A tryptophan in a helix near the C-terminus is the most distinctive residue of this site, which lies on a cytoplasmic protein from Hyphomicrobiales. With two phenylalanines it makes an aromatic patch, next to loops that offer aspartates and exposed backbone.

The target sequence is: MNRQELERAQSHSVHNRAELETSRRCGCFHCESVFTASAVLHWTDRSRVQGEWTALCPSCGIDSVIGDAAGFGMSPVFLREMKDRWFGSGRA

The starting binder, a 125-residue nanobody, is: QLQLQESGPGLVKPSETLSLTCTVSGGSISGSYYANGWIRQPPGKGLEWIGHIDYDGSTHYNPSLENRVTISVDTSKNQFSLKLSSVTAADTAVYYCARYKRPAHSPSGYYSYYRGQGTLVTVSS

Numbering runs sequentially along each chain, without an antibody scheme. Nothing here is measured: structures and binding outcomes are all computational predictions.

At the outset, the binder's CDR3 reaches that tryptophan, target Trp86, as well as target Asp63. CDR2 hydrogen-bonds to the target's Thr44, Asp45 and Arg46, while framework Trp49 rests against target Cys60 and Gly61.

## Round 1: Y111V

Given Y111V, the variant is expected to fall far short of the starting design in binding. In CDR3, Tyr111 lies against target Phe29, Trp86 and Phe87, and hydrogen-bonds to Gln10 and the Trp86 backbone. With valine, no reliable pose emerges, probably because the aromatic patch loses its main partner with nothing to take over.

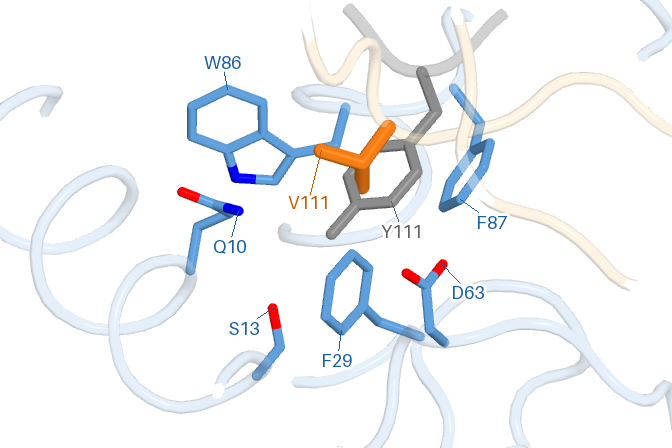
Y111V with target Gln10, Phe29, Trp86 and Phe87, showing the old side chain gray, the new one orange and target residues blue. Only one of the repeated predictions is pictured each time, with dashes for its possible hydrogen bonds; the description keeps to bonds found in a majority of the models.

## Round 2: P103F and Y110D

The P103F/Y110D variant, set against the start, is a stronger predicted binder and becomes the current lead. In CDR3, Pro103 touches only target Trp86. In a shifted pose, Phe103 also reaches Gln10, Phe29, Asp63 and Phe87, and its backbone hydrogen-bonds to Asp63. Asp110 gives up the tyrosine's contacts with target Arg85 and Trp86.

Binder Arg102 loses its salt bridge to target Asp45, which now hydrogen-bonds to binder His105. A ring filling the aromatic patch is the likely benefit, though neither edit is tested alone.

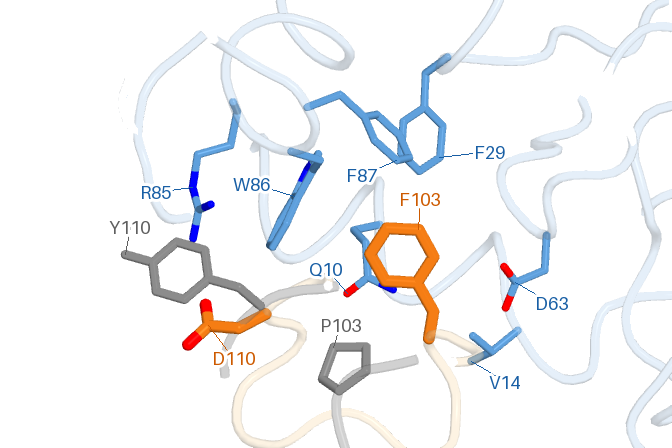
P103F and Y110D with target Phe29, Arg85, Trp86 and Phe87, the old binder overlaid on the new pose.

## Round 3: D54Y

Carrying D54Y, the binder forms a far weaker predicted interaction than the current lead. Asp54 in CDR2 hydrogen-bonds to target Thr44, and the tyrosine variant cannot be placed with confidence. A bulky neutral ring may not fit where a short carboxylate does.

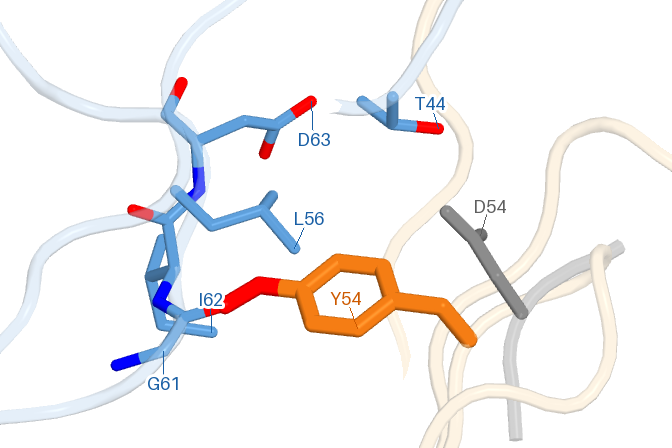
D54Y beside target Thr44, Leu56 and Gly61.

## Round 4: Y55H and H60F

With Y55H and H60F, both in CDR2, binding is expected to fall well below the current lead's. His55 lacks the tyrosine's hydrogen bond to target Asp45, perhaps for want of reach. Phe60 keeps target His42 but loses Leu56, and binder Arg102 loses its salt bridge to target Asp63. Either edit could be responsible.

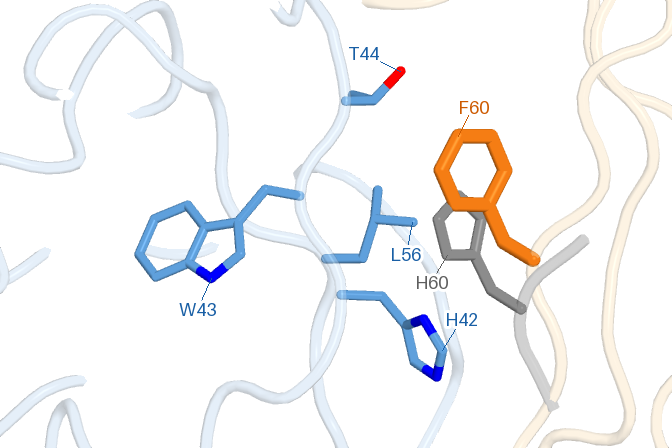
H60F beside target His42, Trp43, Thr44 and Leu56.

## Round 5: S106L

The S106L variant is a stronger modelled binder than the current lead and replaces it. Neither serine nor leucine at this CDR3 position touches the target steadily. Binder Trp49 and Tyr61 even lose contacts with target Ser59 and His42, respectively, so the contacts do not explain the gain.

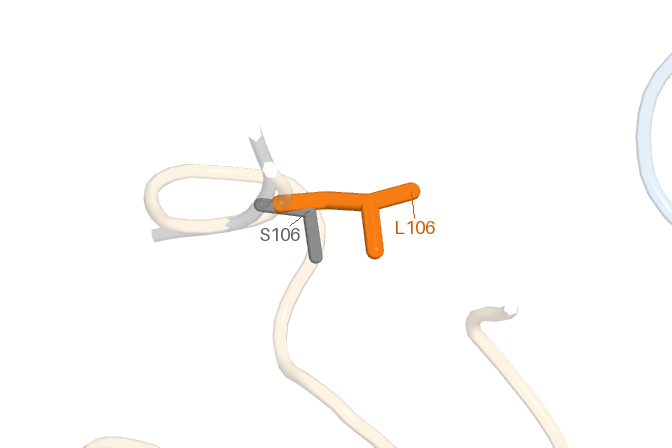
S106L, with no target residue near enough to draw.

## Round 6: D54Y

Carrying D54Y, now alongside Leu106, the binder makes a much weaker computed interaction than the current lead. This time Tyr54 settles against target Leu56 and hydrogen-bonds to the Gly61 backbone. These contacts apparently cannot replace the aspartate and its bond to target Thr44.

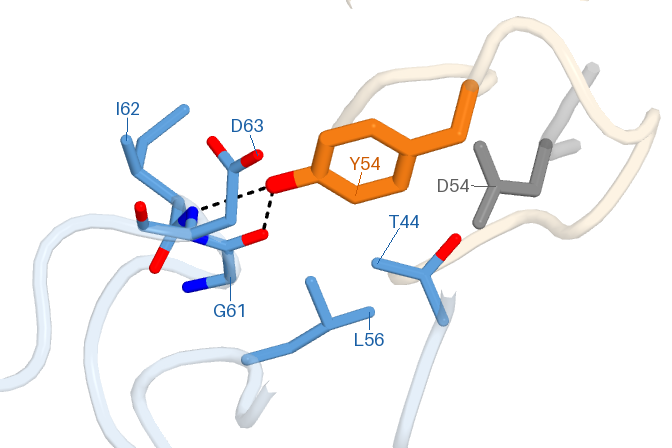
D54Y with target Thr44, Leu56 and Gly61.

## Round 7: Y100R and F103Y

Given Y100R and F103Y, the variant is expected to trail the current lead badly. In the lead's CDR3, Tyr100 leans on target Ile62 and Phe103 covers the aromatic patch. The variant finds no convincing pose. Both edits bring polarity to largely nonpolar surfaces, a plausible cost.

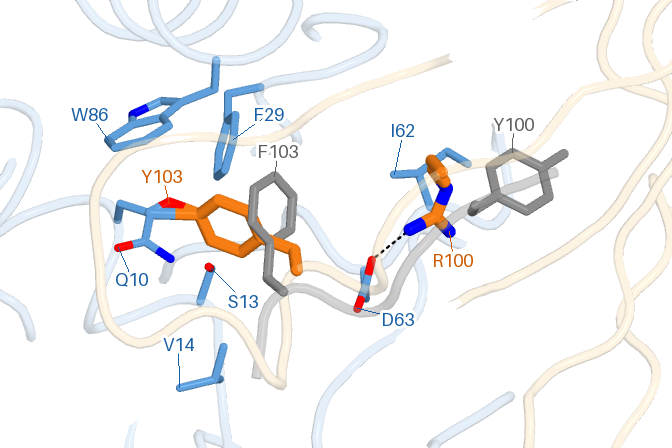
Y100R and F103Y with target Phe29, Ile62, Asp63 and Trp86.

## Round 8: N36W and A104I

Set against the current lead, the N36W/A104I variant is a far weaker predicted binder. Ile104 in CDR3 extends the alanine's contact with target Val14 to His15, while CDR1 position 36 has no steady target contact either way. The contacts leave the loss unexplained, though tryptophan might crowd the nanobody itself.

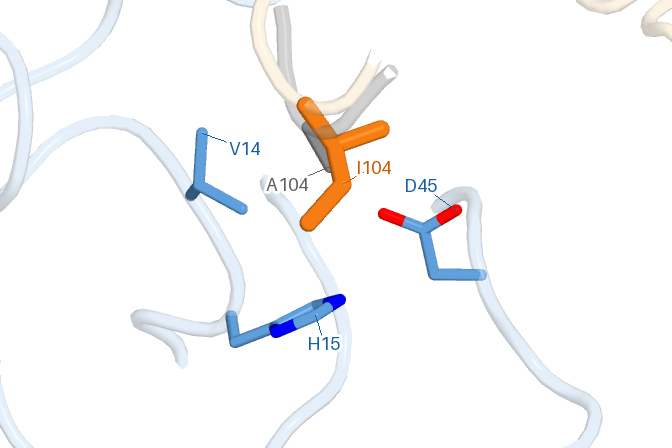
A104I beside target Val14, His15 and Asp45.

## Round 9: Y55N and F103N

With Y55N and F103N, the modelled interaction is much weaker than the current lead's. No dependable pose results. The edits remove both the hydroxyl that bonds to target Asp45 and the ring on the aromatic patch, and small amides probably replace neither.

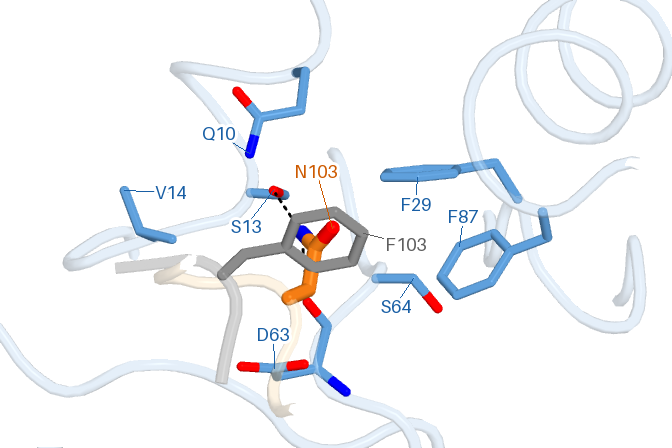
F103N with target Gln10, Phe29, Asp63 and Phe87.

## Round 10: A35I

Given A35I, the variant is expected to bind far less well than the current lead. Ala35 in CDR1 has no steady target contact, and isoleucine only grazes target Ile62. The pose moves, parting binder Tyr55 from target Asp45 and binder His60 from target His42. The added bulk seems to unseat CDR2.

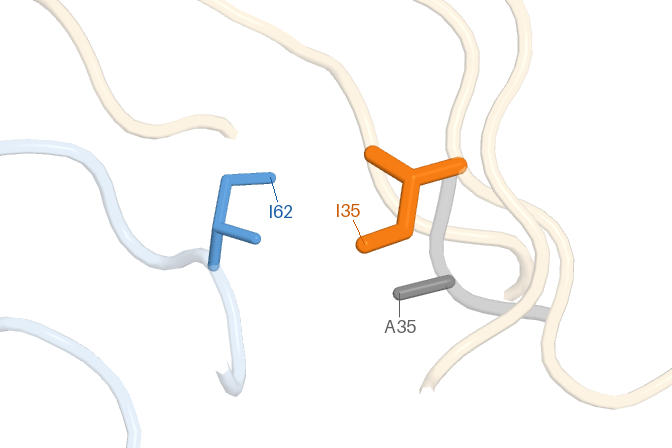
A35I beside target Ile62.

## Round 11: H52W and Y111R

The H52W/Y111R variant is a stronger predicted binder than the current lead, and both edits are kept. In CDR2, His52 touches only target Gly61, whereas Trp52 covers Gly61 and Ile62 and hydrogen-bonds to the Cys60 backbone. An indole suits such a loop, offering a flat face and an NH donor. Binder Trp49 gains a hydrogen bond to the target's Ser59 backbone, and binder Tyr100 one to target His30.

By now Tyr111 touches only target Arg91, and Arg111 holds no steady contact. Unlike in round 1, Phe103 occupies the aromatic patch, which may make the tyrosine dispensable. The two edits' contributions remain unseparated.

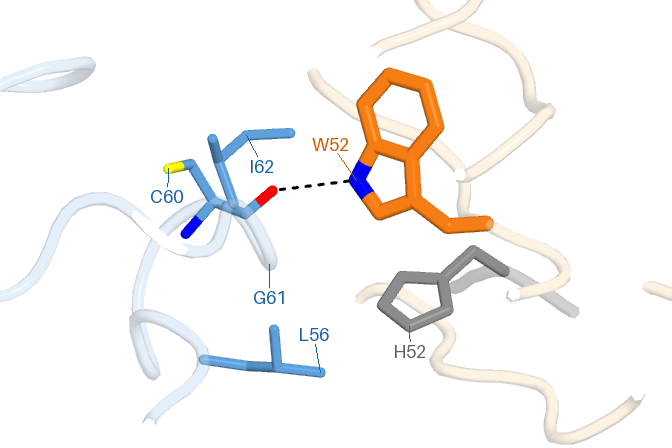
H52W with target Leu56, Cys60, Gly61 and Ile62.

## Round 12: D54R and Y100R

Carrying D54R and Y100R, the binder has a far weaker predicted interaction than the current lead. Its placement becomes uncertain. Long cationic side chains seem poor substitutes for Asp54 at target Thr44, or for Tyr100 against target His30, Ile62 and Phe87, though either change might dominate.

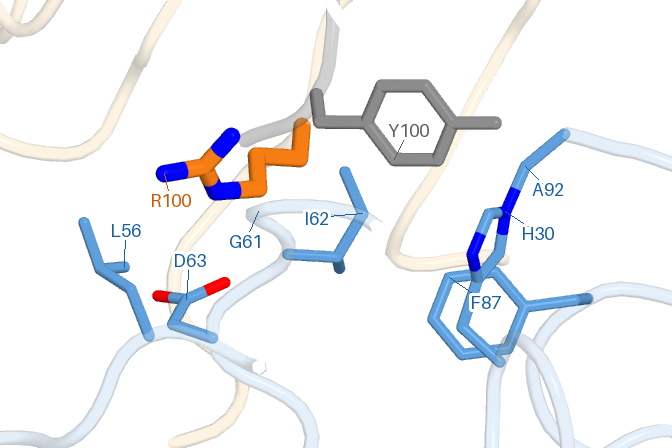
Y100R with target His30, Ile62, Asp63 and Phe87.

## Round 13: Y100I and R102V

With Y100I and R102V, expected binding falls far short of the current lead's. Ile100 keeps target Ile62 and Phe87 but loses His30. Val102 still touches target Asp63 but cannot pair with its charge. The pose shifts and binder Arg111 takes up a salt bridge to that aspartate, apparently too little compensation.

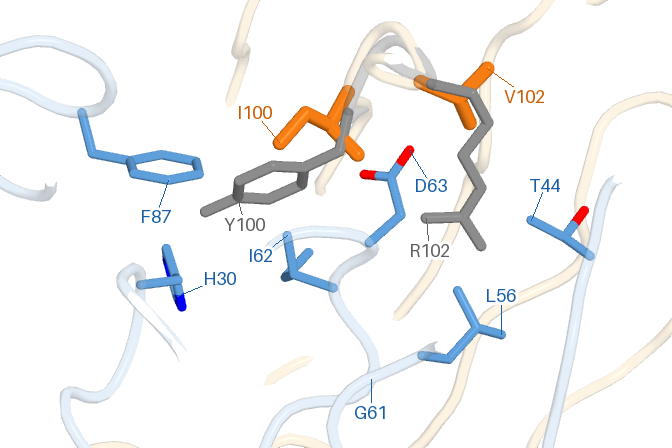
Y100I and R102V with target His30, Ile62, Asp63 and Phe87.

## Round 14: Y100F and K101R

Beside the current lead, the Y100F/K101R variant is a much weaker computed binder. Phe100 preserves the ring's packing but lacks the hydroxyl that bonds to target His30. Arg101 loses the lysine's glancing contact with target Asp63. The hydroxyl is a tempting explanation, but the arginine may contribute.

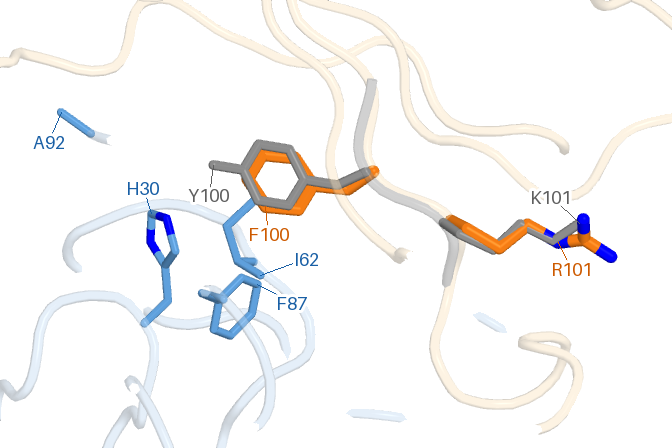
Y100F and K101R with target His30, Ile62, Phe87 and Ala92.

## Round 15: S58Y and S112W

Carrying S58Y and S112W, the binder forms a far weaker modelled interaction than the current lead. Tyr58 in CDR2 makes fuller contact with target Arg46, but Trp112 in CDR3 loses the serine's hydrogen bond to the target's Trp86 backbone. Binder Trp52 and Tyr100 also lose their bonds to target Cys60 and His30, suggesting that the bulk disturbs the wider interface.

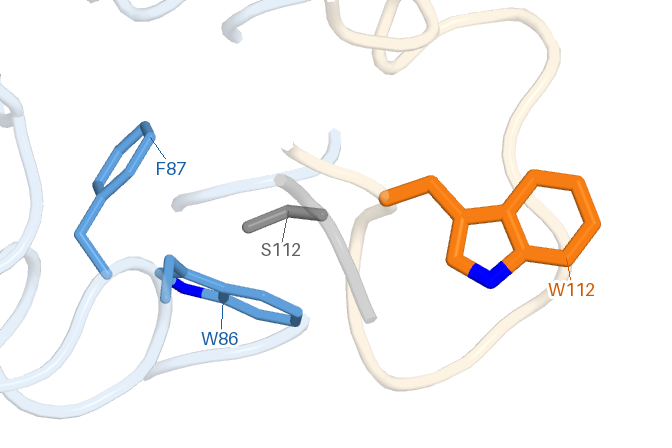
S112W beside target Trp86 and Phe87.

## Round 16: S58T and S112G

Given S58T and S112G, the variant is expected to bind about as well as the current lead, which stays. Thr58 brushes target Arg46 as serine does, and Gly112 drops the bond to target Trp86. That bond therefore looks expendable, pointing toward bulk as the trouble in round 15.

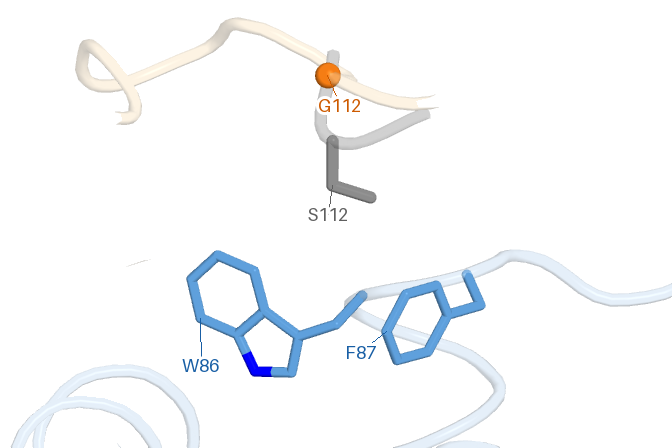
S112G beside target Trp86 and Phe87.

## Round 17: D54K and F103Y

The D54K/F103Y variant is a far weaker predicted binder than the current lead. Lys54 still hydrogen-bonds to target Thr44, but the pose changes and Tyr103 leaves the aromatic patch, touching only target Gln10 and Ser11. Binder Tyr55 loses target Asp45. The charge reversal, the added hydroxyl or both may be responsible.

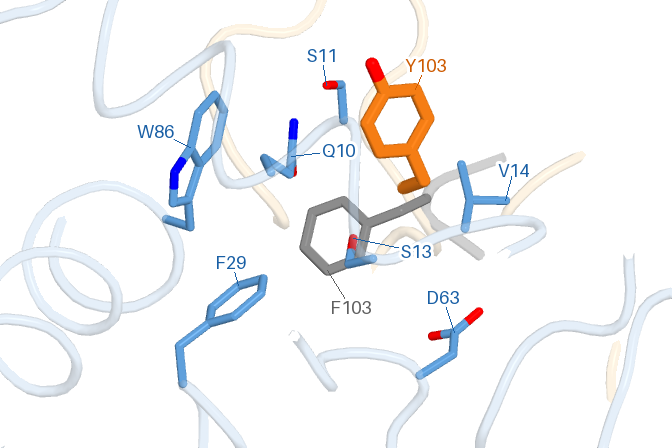
F103Y with target Gln10, Ser11, Phe29 and Trp86.

## Round 18: F103L

With F103L alone, the computed interaction is much weaker than the current lead's. Leucine keeps target Phe29 and Asp63, including the backbone hydrogen bond, and adds Ser64, but loses Gln10, Trp86 and Phe87. Hydrophobicity alone seems insufficient without a ring to span the patch.

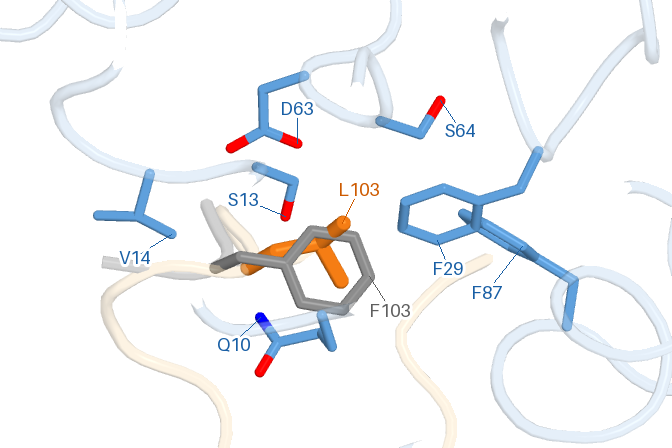
F103L with target Gln10, Phe29, Asp63, Ser64 and Phe87.

## Round 19: Y55N

Given Y55N, the variant is expected to fall far behind the current lead in binding. Asn55 no longer reaches target Asp45. The pose shifts, and binder Trp49, Asp54 and Tyr100 lose their hydrogen bonds to target Ser59, Thr44 and His30. The tyrosine appears to help hold the whole binder in register.

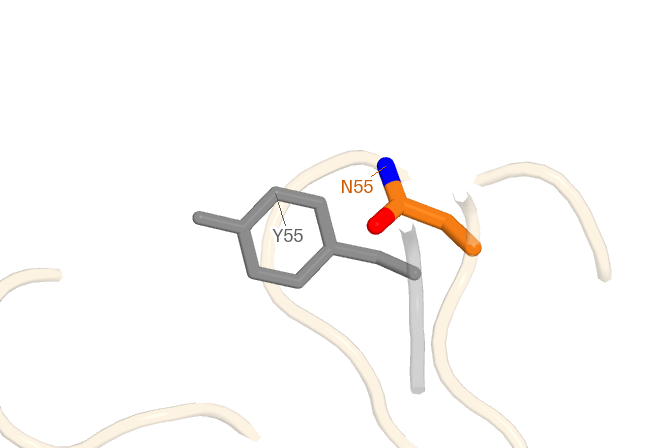
Y55N, with the old binder overlaid on the new pose and no target residue near enough to draw.

## The final design

The best design comes from round 11 and carries H52W, P103F, S106L, Y110D and Y111R. It is predicted to bind far better than the start, with a confidently modelled interface.

Its sequence is: QLQLQESGPGLVKPSETLSLTCTVSGGSISGSYYANGWIRQPPGKGLEWIGWIDYDGSTHYNPSLENRVTISVDTSKNQFSLKLSSVTAADTAVYYCARYKRFAHLPSGDRSYYRGQGTLVTVSS

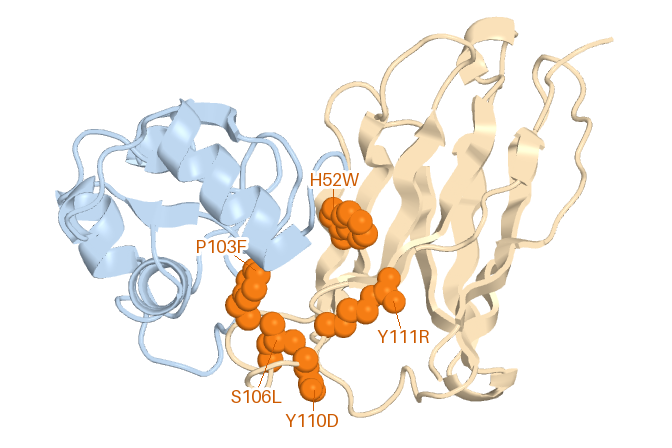
The final complex, with the target pale blue, the binder pale orange and side chains changed from the start as orange spheres.

## What this target wants

The predictions favor an aromatic ring on the target's Phe29, Trp86 and Phe87, best supplied here by binder Phe103. Nearby in CDR3, they favor Tyr100 bonding to target His30 and Arg102 pairing with target Asp63, though both are tested only in paired edits.

In CDR2, they favor a short acidic Asp54 at target Thr44 and a long hydrogen-bond donor, Tyr55, at target Asp45. The best model also lays binder Trp49 and Trp52 over the target's Ser59 to Ile62 loop, combining packing with bonds to its backbone.

They disfavor smaller or more polar residues at binder positions 55 and 103, large or basic ones at 54, and added bulk at 35. Bulky edits among 36, 58, 104 and 112 also fare badly in the pairs tried. An extra contact is seldom worth disturbing the ones that already seat the binder.